The binder covered a surface built mostly of β-strands on a DUF2283 domain-containing protein from Pirellulaceae, extending along the target's C-terminal strand to its tail. All structures were predicted, and every verdict on binding came from evaluating those models, not from experiment.

Target: MKAKFIRIFRTSSSERFLLHDNSDEELGMIDLHFLADNTVVGNLFLVAEKVDNEAGIRELLEQVDEQLVPAASFKDANLSFTVTQGELVGTFSSESEE

Starting 90-residue minibinder: SPRELLGISVVAFDPSGEAVGTDFFIIPAAELEAFLASVDEVMRRKNEGGDPLDVPVSPSLDEEAARGFERIKRAMEGANKIVLQVYRVR

The binder's third strand paired with the target backbone between target Q85 and S96. Its first two strands lay against the area around target F9, R16 and F45, and its first helix ran beside target F92 and the tail. Each step was compared with the parent, the best design up to that point. Residues below belong to the binder unless marked as the target's.

Step 1 was V20->A/L84->F. V20 grazed target T11, and L84 paired with the backbone of target F92. Predicted affinity was lower. F84 kept the pairing and added side-chain contact with target F92, while A20 remained peripheral, so the contacts did not explain the decline.

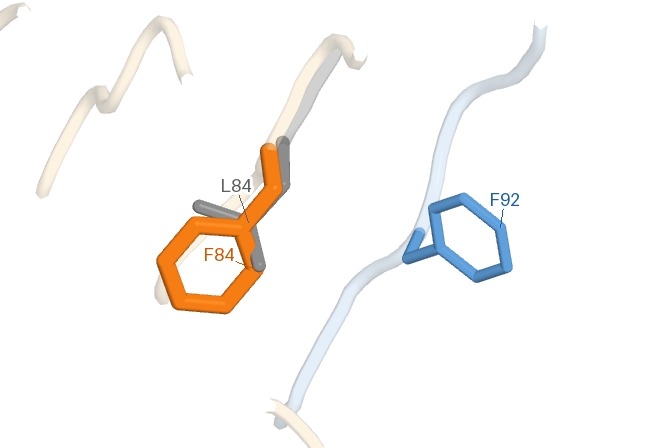
L84->F beside target F92, with the old side chain in gray, the new one in orange and target residues in blue. Each close-up shows one of several predicted models, with close polar atoms joined by dashes; the text goes by what most predictions agree on, which may be fewer bonds.

Step 2 made I26->L/I82->V. I26 only brushed target T84, whereas I82 both paired with target S94 and rested against it. The combination was predicted to be neutral. Both replacements kept those contacts, as might be expected of conservative aliphatic swaps.

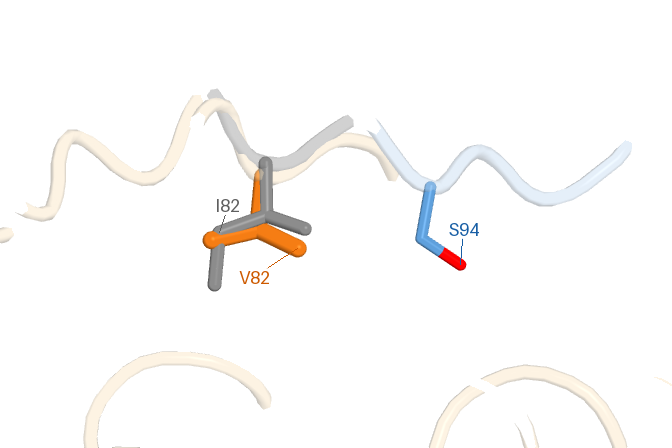
I82->V next to target S94.

Step 3 tried L36->Q/K46->L in the first helix, where L36 leaned on target F92 and K46 skimmed target S96 and E98. The ranking stayed about the same. Q36 made only slight contact with the ring, while V83 and Q85 gained contacts with target S93 and T91, perhaps in compensation.

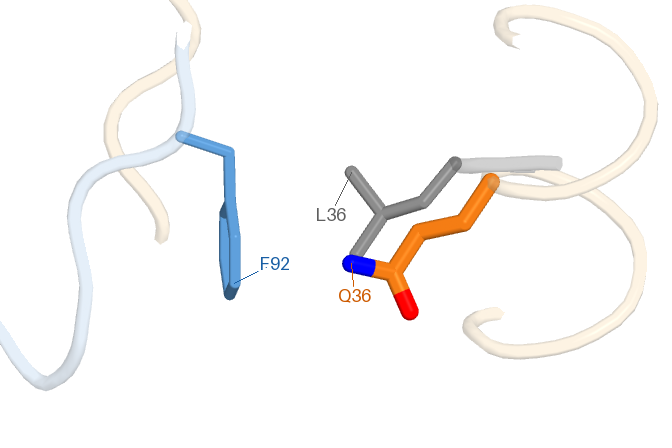
L36->Q near target F92.

In step 4, G49->L/V83->G replaced residues lying loosely beside target E98 and target T91 to S93, respectively. Predicted affinity was essentially unchanged. L49 found no lasting partner and G83 stayed marginal, suggesting that neither side chain mattered much. R90 also lost its salt bridge to target E87 without evident cost.

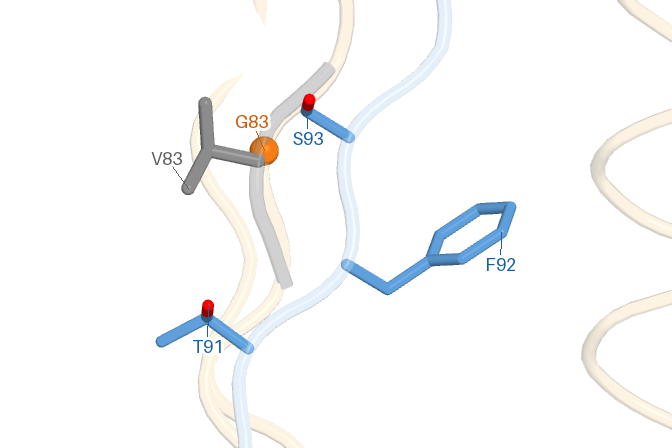
V83->G alongside target T91, F92 and S93.

Step 5 was L36->G/N47->F. Besides the contact of L36 with target F92, it involved N47, which touched target S96 and hydrogen-bonded to the backbone of target E97. The variant was predicted to bind more weakly. G36 lost the ring, and F47 kept the serine contact but could not form the hydrogen bond. Either loss could have contributed, as could glycine's tendency to destabilize a helix.

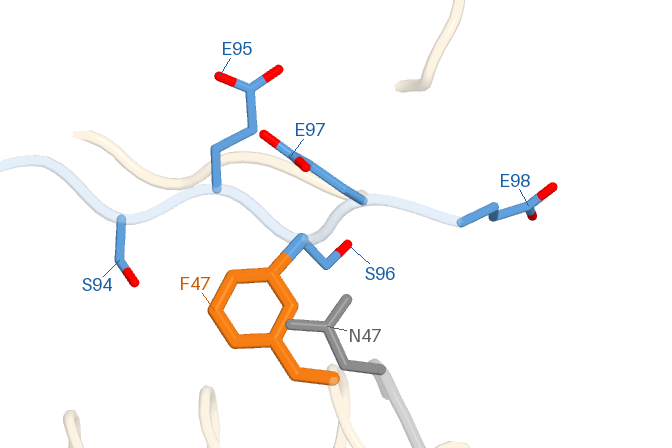
N47->F beside target residues S94 to E98.

Step 6 introduced D40->E/V86->Y. D40 scarcely reached target S94, while V86 paired with target V89 and G90 and touched target V89 and F92. This design ranked higher and became the parent. The longer E40 reached target F92, and V39 joined it there. Y86 traded that ring for contact with target G90 and T91, including a hydrogen bond to the latter's backbone. Fuller helix coverage of the ring and the new bond were both plausible causes.

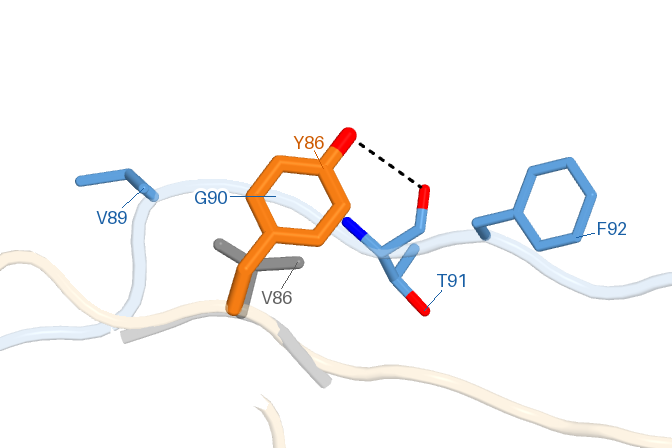
V86->Y against target V89, G90, T91 and F92.

Step 7 combined V10->T/Q85->E. V10 made a backbone hydrogen bond to target R16, and Q85 lay on target L88. The pair was predicted to be deleterious. Both contacts survived and E85 also reached target T91, but Y86 lost its hydrogen bond to that residue. That loss, or a new negative charge near an acidic target, may have been responsible.

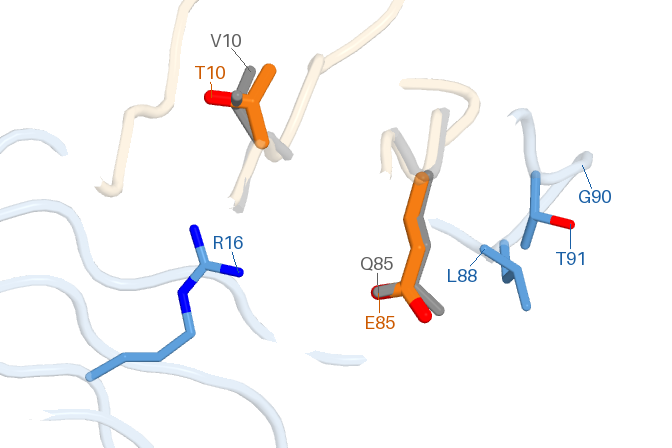
V10->T and Q85->E with target R16, L88, G90 and T91.

Step 8 was T22->W/Y86->L. T22 hydrogen-bonded to target S14, and Y86 lay along target V89 to T91. Predicted affinity was higher, and both mutations were carried forward. W22 spread over target F9 to T11 and S14 to R16, while L86 gave up the tyrosine's hydrogen bond and touched target V89 and F92. The extra buried surface probably outweighed the costs: V10 and D23 lost their bonds to target R16, and D23 now sat near the like-charged target D31.

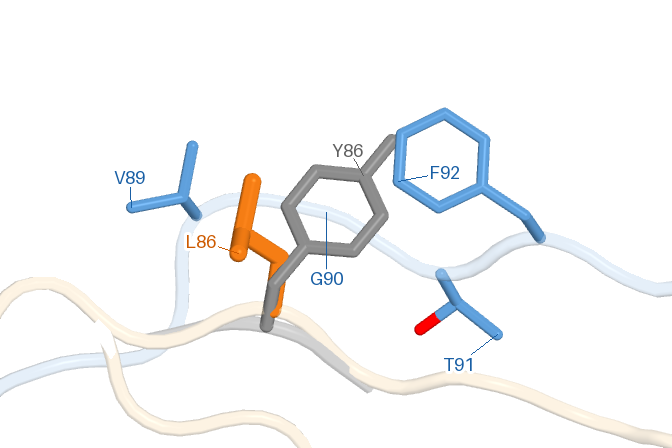
Y86->L against target V89, G90, T91 and F92.

Step 9 made L84->V/V89->Y in the third strand, where L84 paired with target F92 and V89 touched target T84. The design ranked far lower. V84 kept the pairing and Y89 reached target F45, but S9 lost target R16, and V11 and F13 left target F9. The bulky tyrosine may have pushed the binder's sheet out of position.

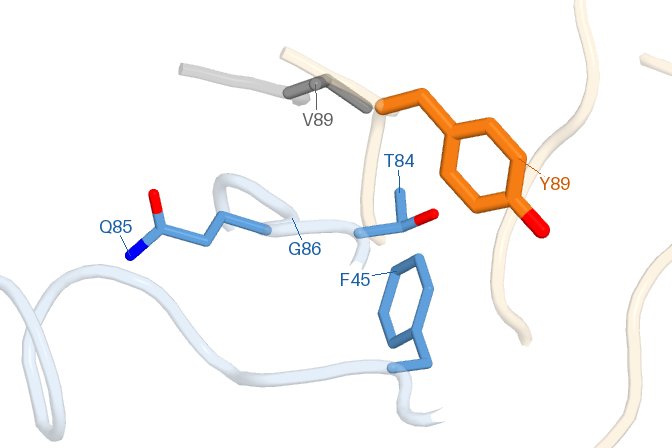
V89->Y among target F45, T84, Q85 and G86.

Step 10 tried D23->A/L86->V. D23 was close to target D31, and L86 contacted target V89 and F92. Predicted affinity was much lower. The apparent charge repulsion was gone and V86 kept the leucine's contacts, yet F24 lost its backbone hydrogen bond to target D31, I26 left target T84, and R71 lost a bond to target H33. The second strand may have shifted, though neither mutation could be singled out.

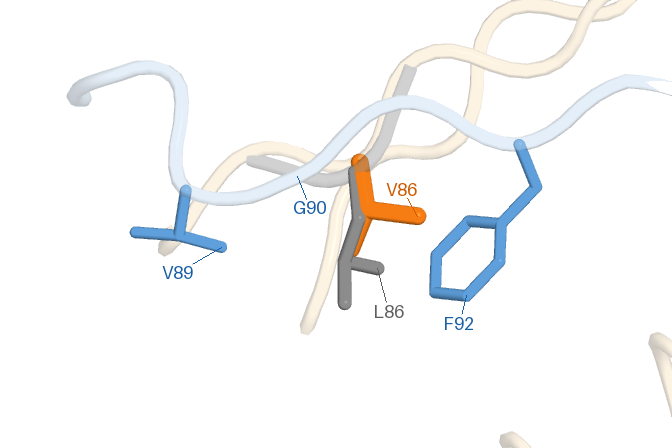
L86->V with target V89, G90 and F92.

Step 11 was G7->A/W22->I. G7 had no regular partner, and W22 covered the patch from target F9 to R16. The change was predicted to be beneficial, giving a new parent. A7 brushed target T84, and I22 kept most of the patch while exchanging target R10 for D31. V10 and D23 regained their backbone bonds to target R16, and the like-charge approach disappeared. A compact, β-branched side chain probably filled the site while letting the strands settle.

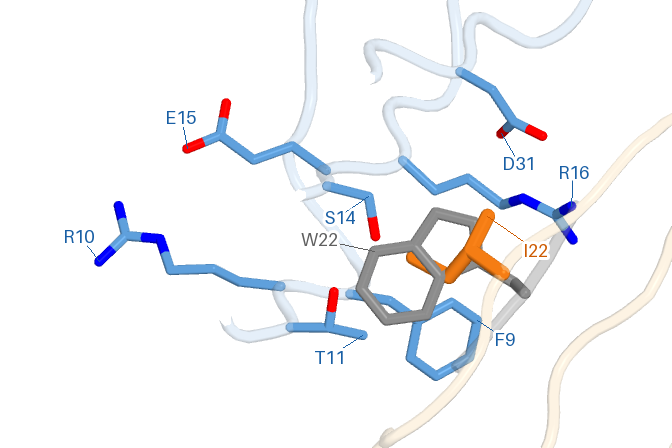
W22->I amid target F9, R10, T11, S14, E15, R16 and D31.

Step 12 combined E40->Q/N80->A. E40 rested on target F92, and N80 paired with target S96 and made a further hydrogen bond to it. Weaker binding was predicted. Q40 still touched the ring, and A80 retained only the backbone pairing. The missing bond was a possible cause, although N47 gained one to the same serine.

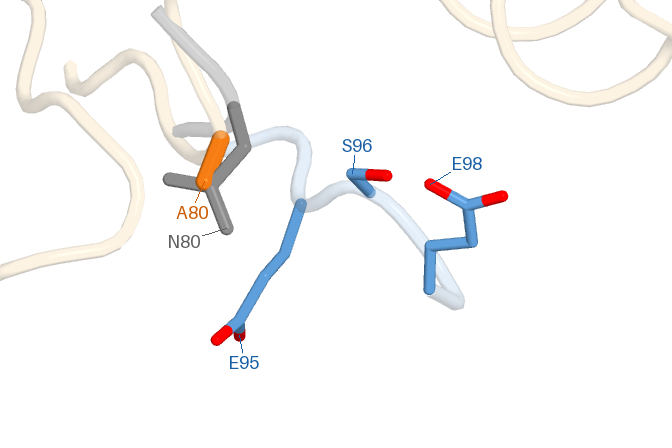
N80->A near target E95, S96 and E98.

In step 13, P15->K/V20->T altered residues that only skimmed target E98 and T11, respectively. The result was predicted to be neutral. T20 remained marginal, and K15 formed a salt bridge with target E98. An exposed ion pair at the end of a chain may be worth little.

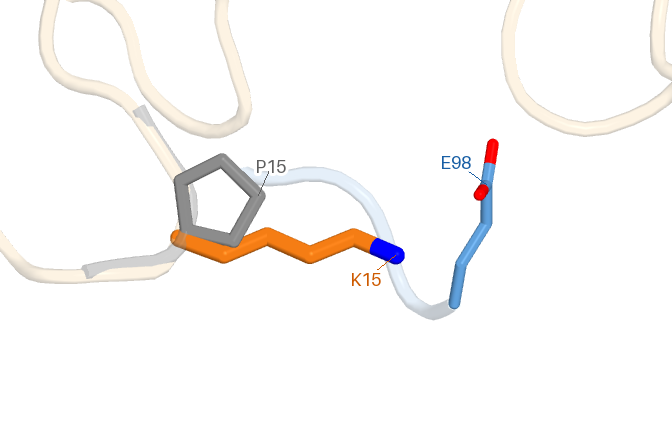
P15->K with target E98.

Step 14 made A19->I/L84->M, at positions touching target F9 and F92, respectively. It ranked lower. Both new side chains kept their partners, but F13 lost target F9 and I22 lost target T11. The larger I19 may have crowded its neighbors on that patch.

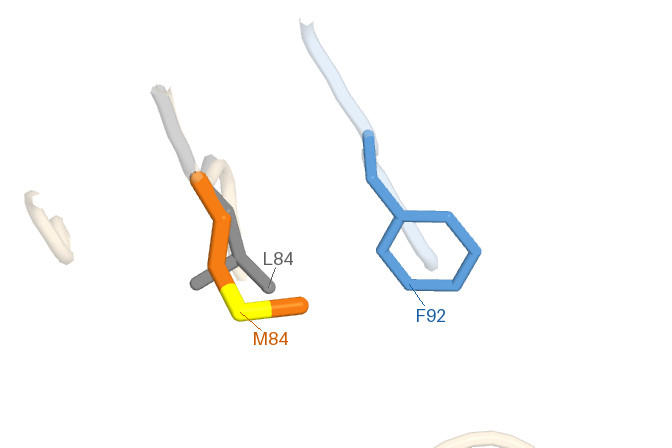
L84->M beside target F92.

Step 15 was I22->Y/V89->L, with I22 on the patch around target F9 and R16, and V89 on target T84. The variant was predicted to bind far more weakly. Y22 lay on a different site, at target I6, L18 and H20, L89 moved to target F45, and the first strand lost its bonds to target R16. Since tryptophan had been accommodated at 22, size there was an unlikely sole cause. As in step 9, a larger residue at 89 accompanied displacement of the sheet.

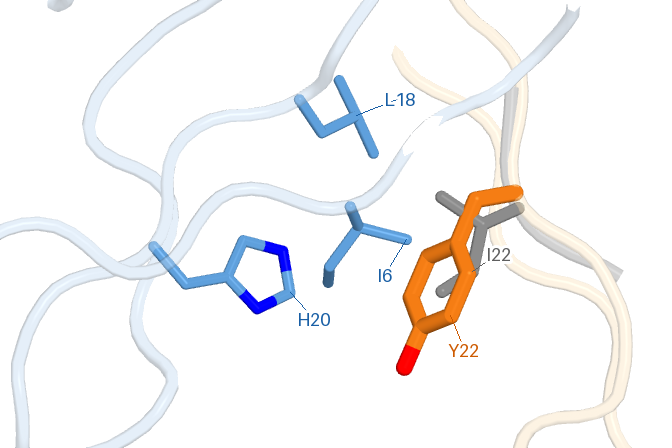
I22->Y with target I6, L18 and H20, the parent superimposed on the new pose.

Step 16 tried V39->W/I82->H. V39 touched target F92, and I82 paired with target S94. Predicted affinity fell sharply. H82 kept the pairing, but W39 hydrogen-bonded to target S94 instead of covering the ring. E40 also lost target F92 and N47 its bond to target E97, suggesting that the added bulk dislodged the helix.

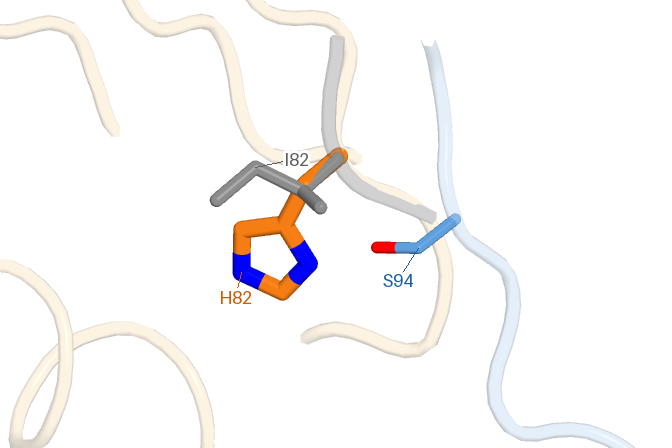
I82->H next to target S94.

Step 17 was E40->P/N47->Q. E40 lay against target F92, while N47 engaged target S96 and the backbone of target E97. This pair was predicted to be strongly deleterious. Both replacements made only glancing contact. Proline probably distorted the helix, and the longer glutamine may have misplaced its amide.

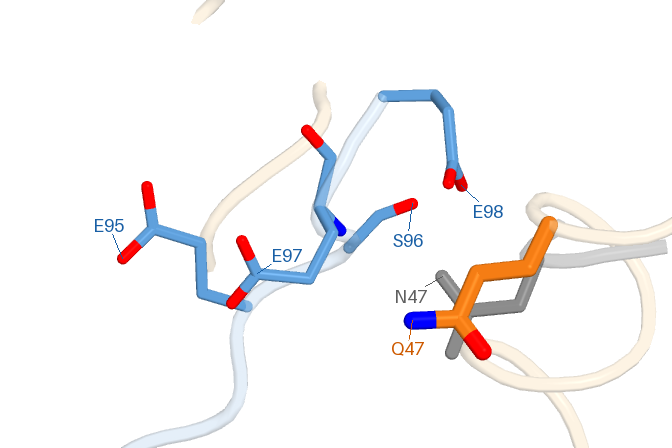
N47->Q along target E95, S96, E97 and E98.

Step 18 made L86->I/R88->N. L86 paired with target V89 and G90, and R88 paired with target E87, formed a salt bridge with it and touched target V89. The design ranked level with the parent. Both positions kept their backbone pairing, and N88 replaced the salt bridge with a hydrogen bond to the backbone of target E87. The pairing apparently mattered more than the charge.

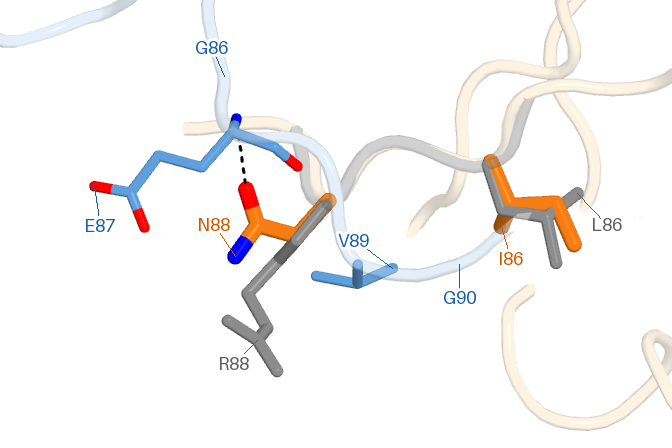
L86->I and R88->N with target G86, E87, V89 and G90.

The best design came from step 11 and carried G7->A/T22->I/D40->E/V86->L relative to the start. It ranked far higher than the starting design, and its interface was predicted with confidence.

Final sequence: SPRELLAISVVAFDPSGEAVGIDFFIIPAAELEAFLASVEEVMRRKNEGGDPLDVPVSPSLDEEAARGFERIKRAMEGANKIVLQLYRVR

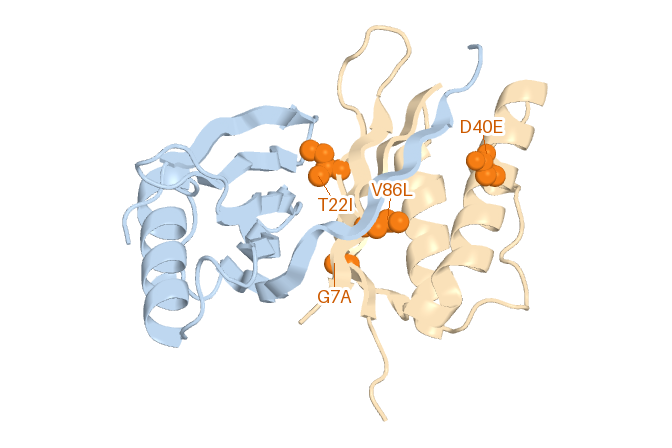
The final complex, with the target in pale blue, the binder in pale orange and side chains that differ from the start as orange spheres.

The predictions favored a binder that paired its third strand with the target's C-terminal strand, through positions 80, 82, 84, 86, 88 and 90, while staying seated on target F9 and R16. That patch suited a branched hydrophobe at 22, supported by V11, F13 and a small A19, with S9, V10 and D23 hydrogen-bonding to the arginine. F24 and Y87 covered target F45. Around target F92, the models favored V39 and E40 on the helix and leucine at 84, with leucine or isoleucine nearby at 86. Asparagines at 47 and 80 suited the polar tail.

Because mutations came in pairs, individual effects remained inferences. With that caveat, the predictions argued against larger residues at 89, tryptophan at 39, glycine or proline in the helix, and removing D23 merely because of a nearby like charge. They gave little reward for salt bridges to target E87 or E98, and did not favor new contacts that came at the expense of those around target F9, R16 and F92.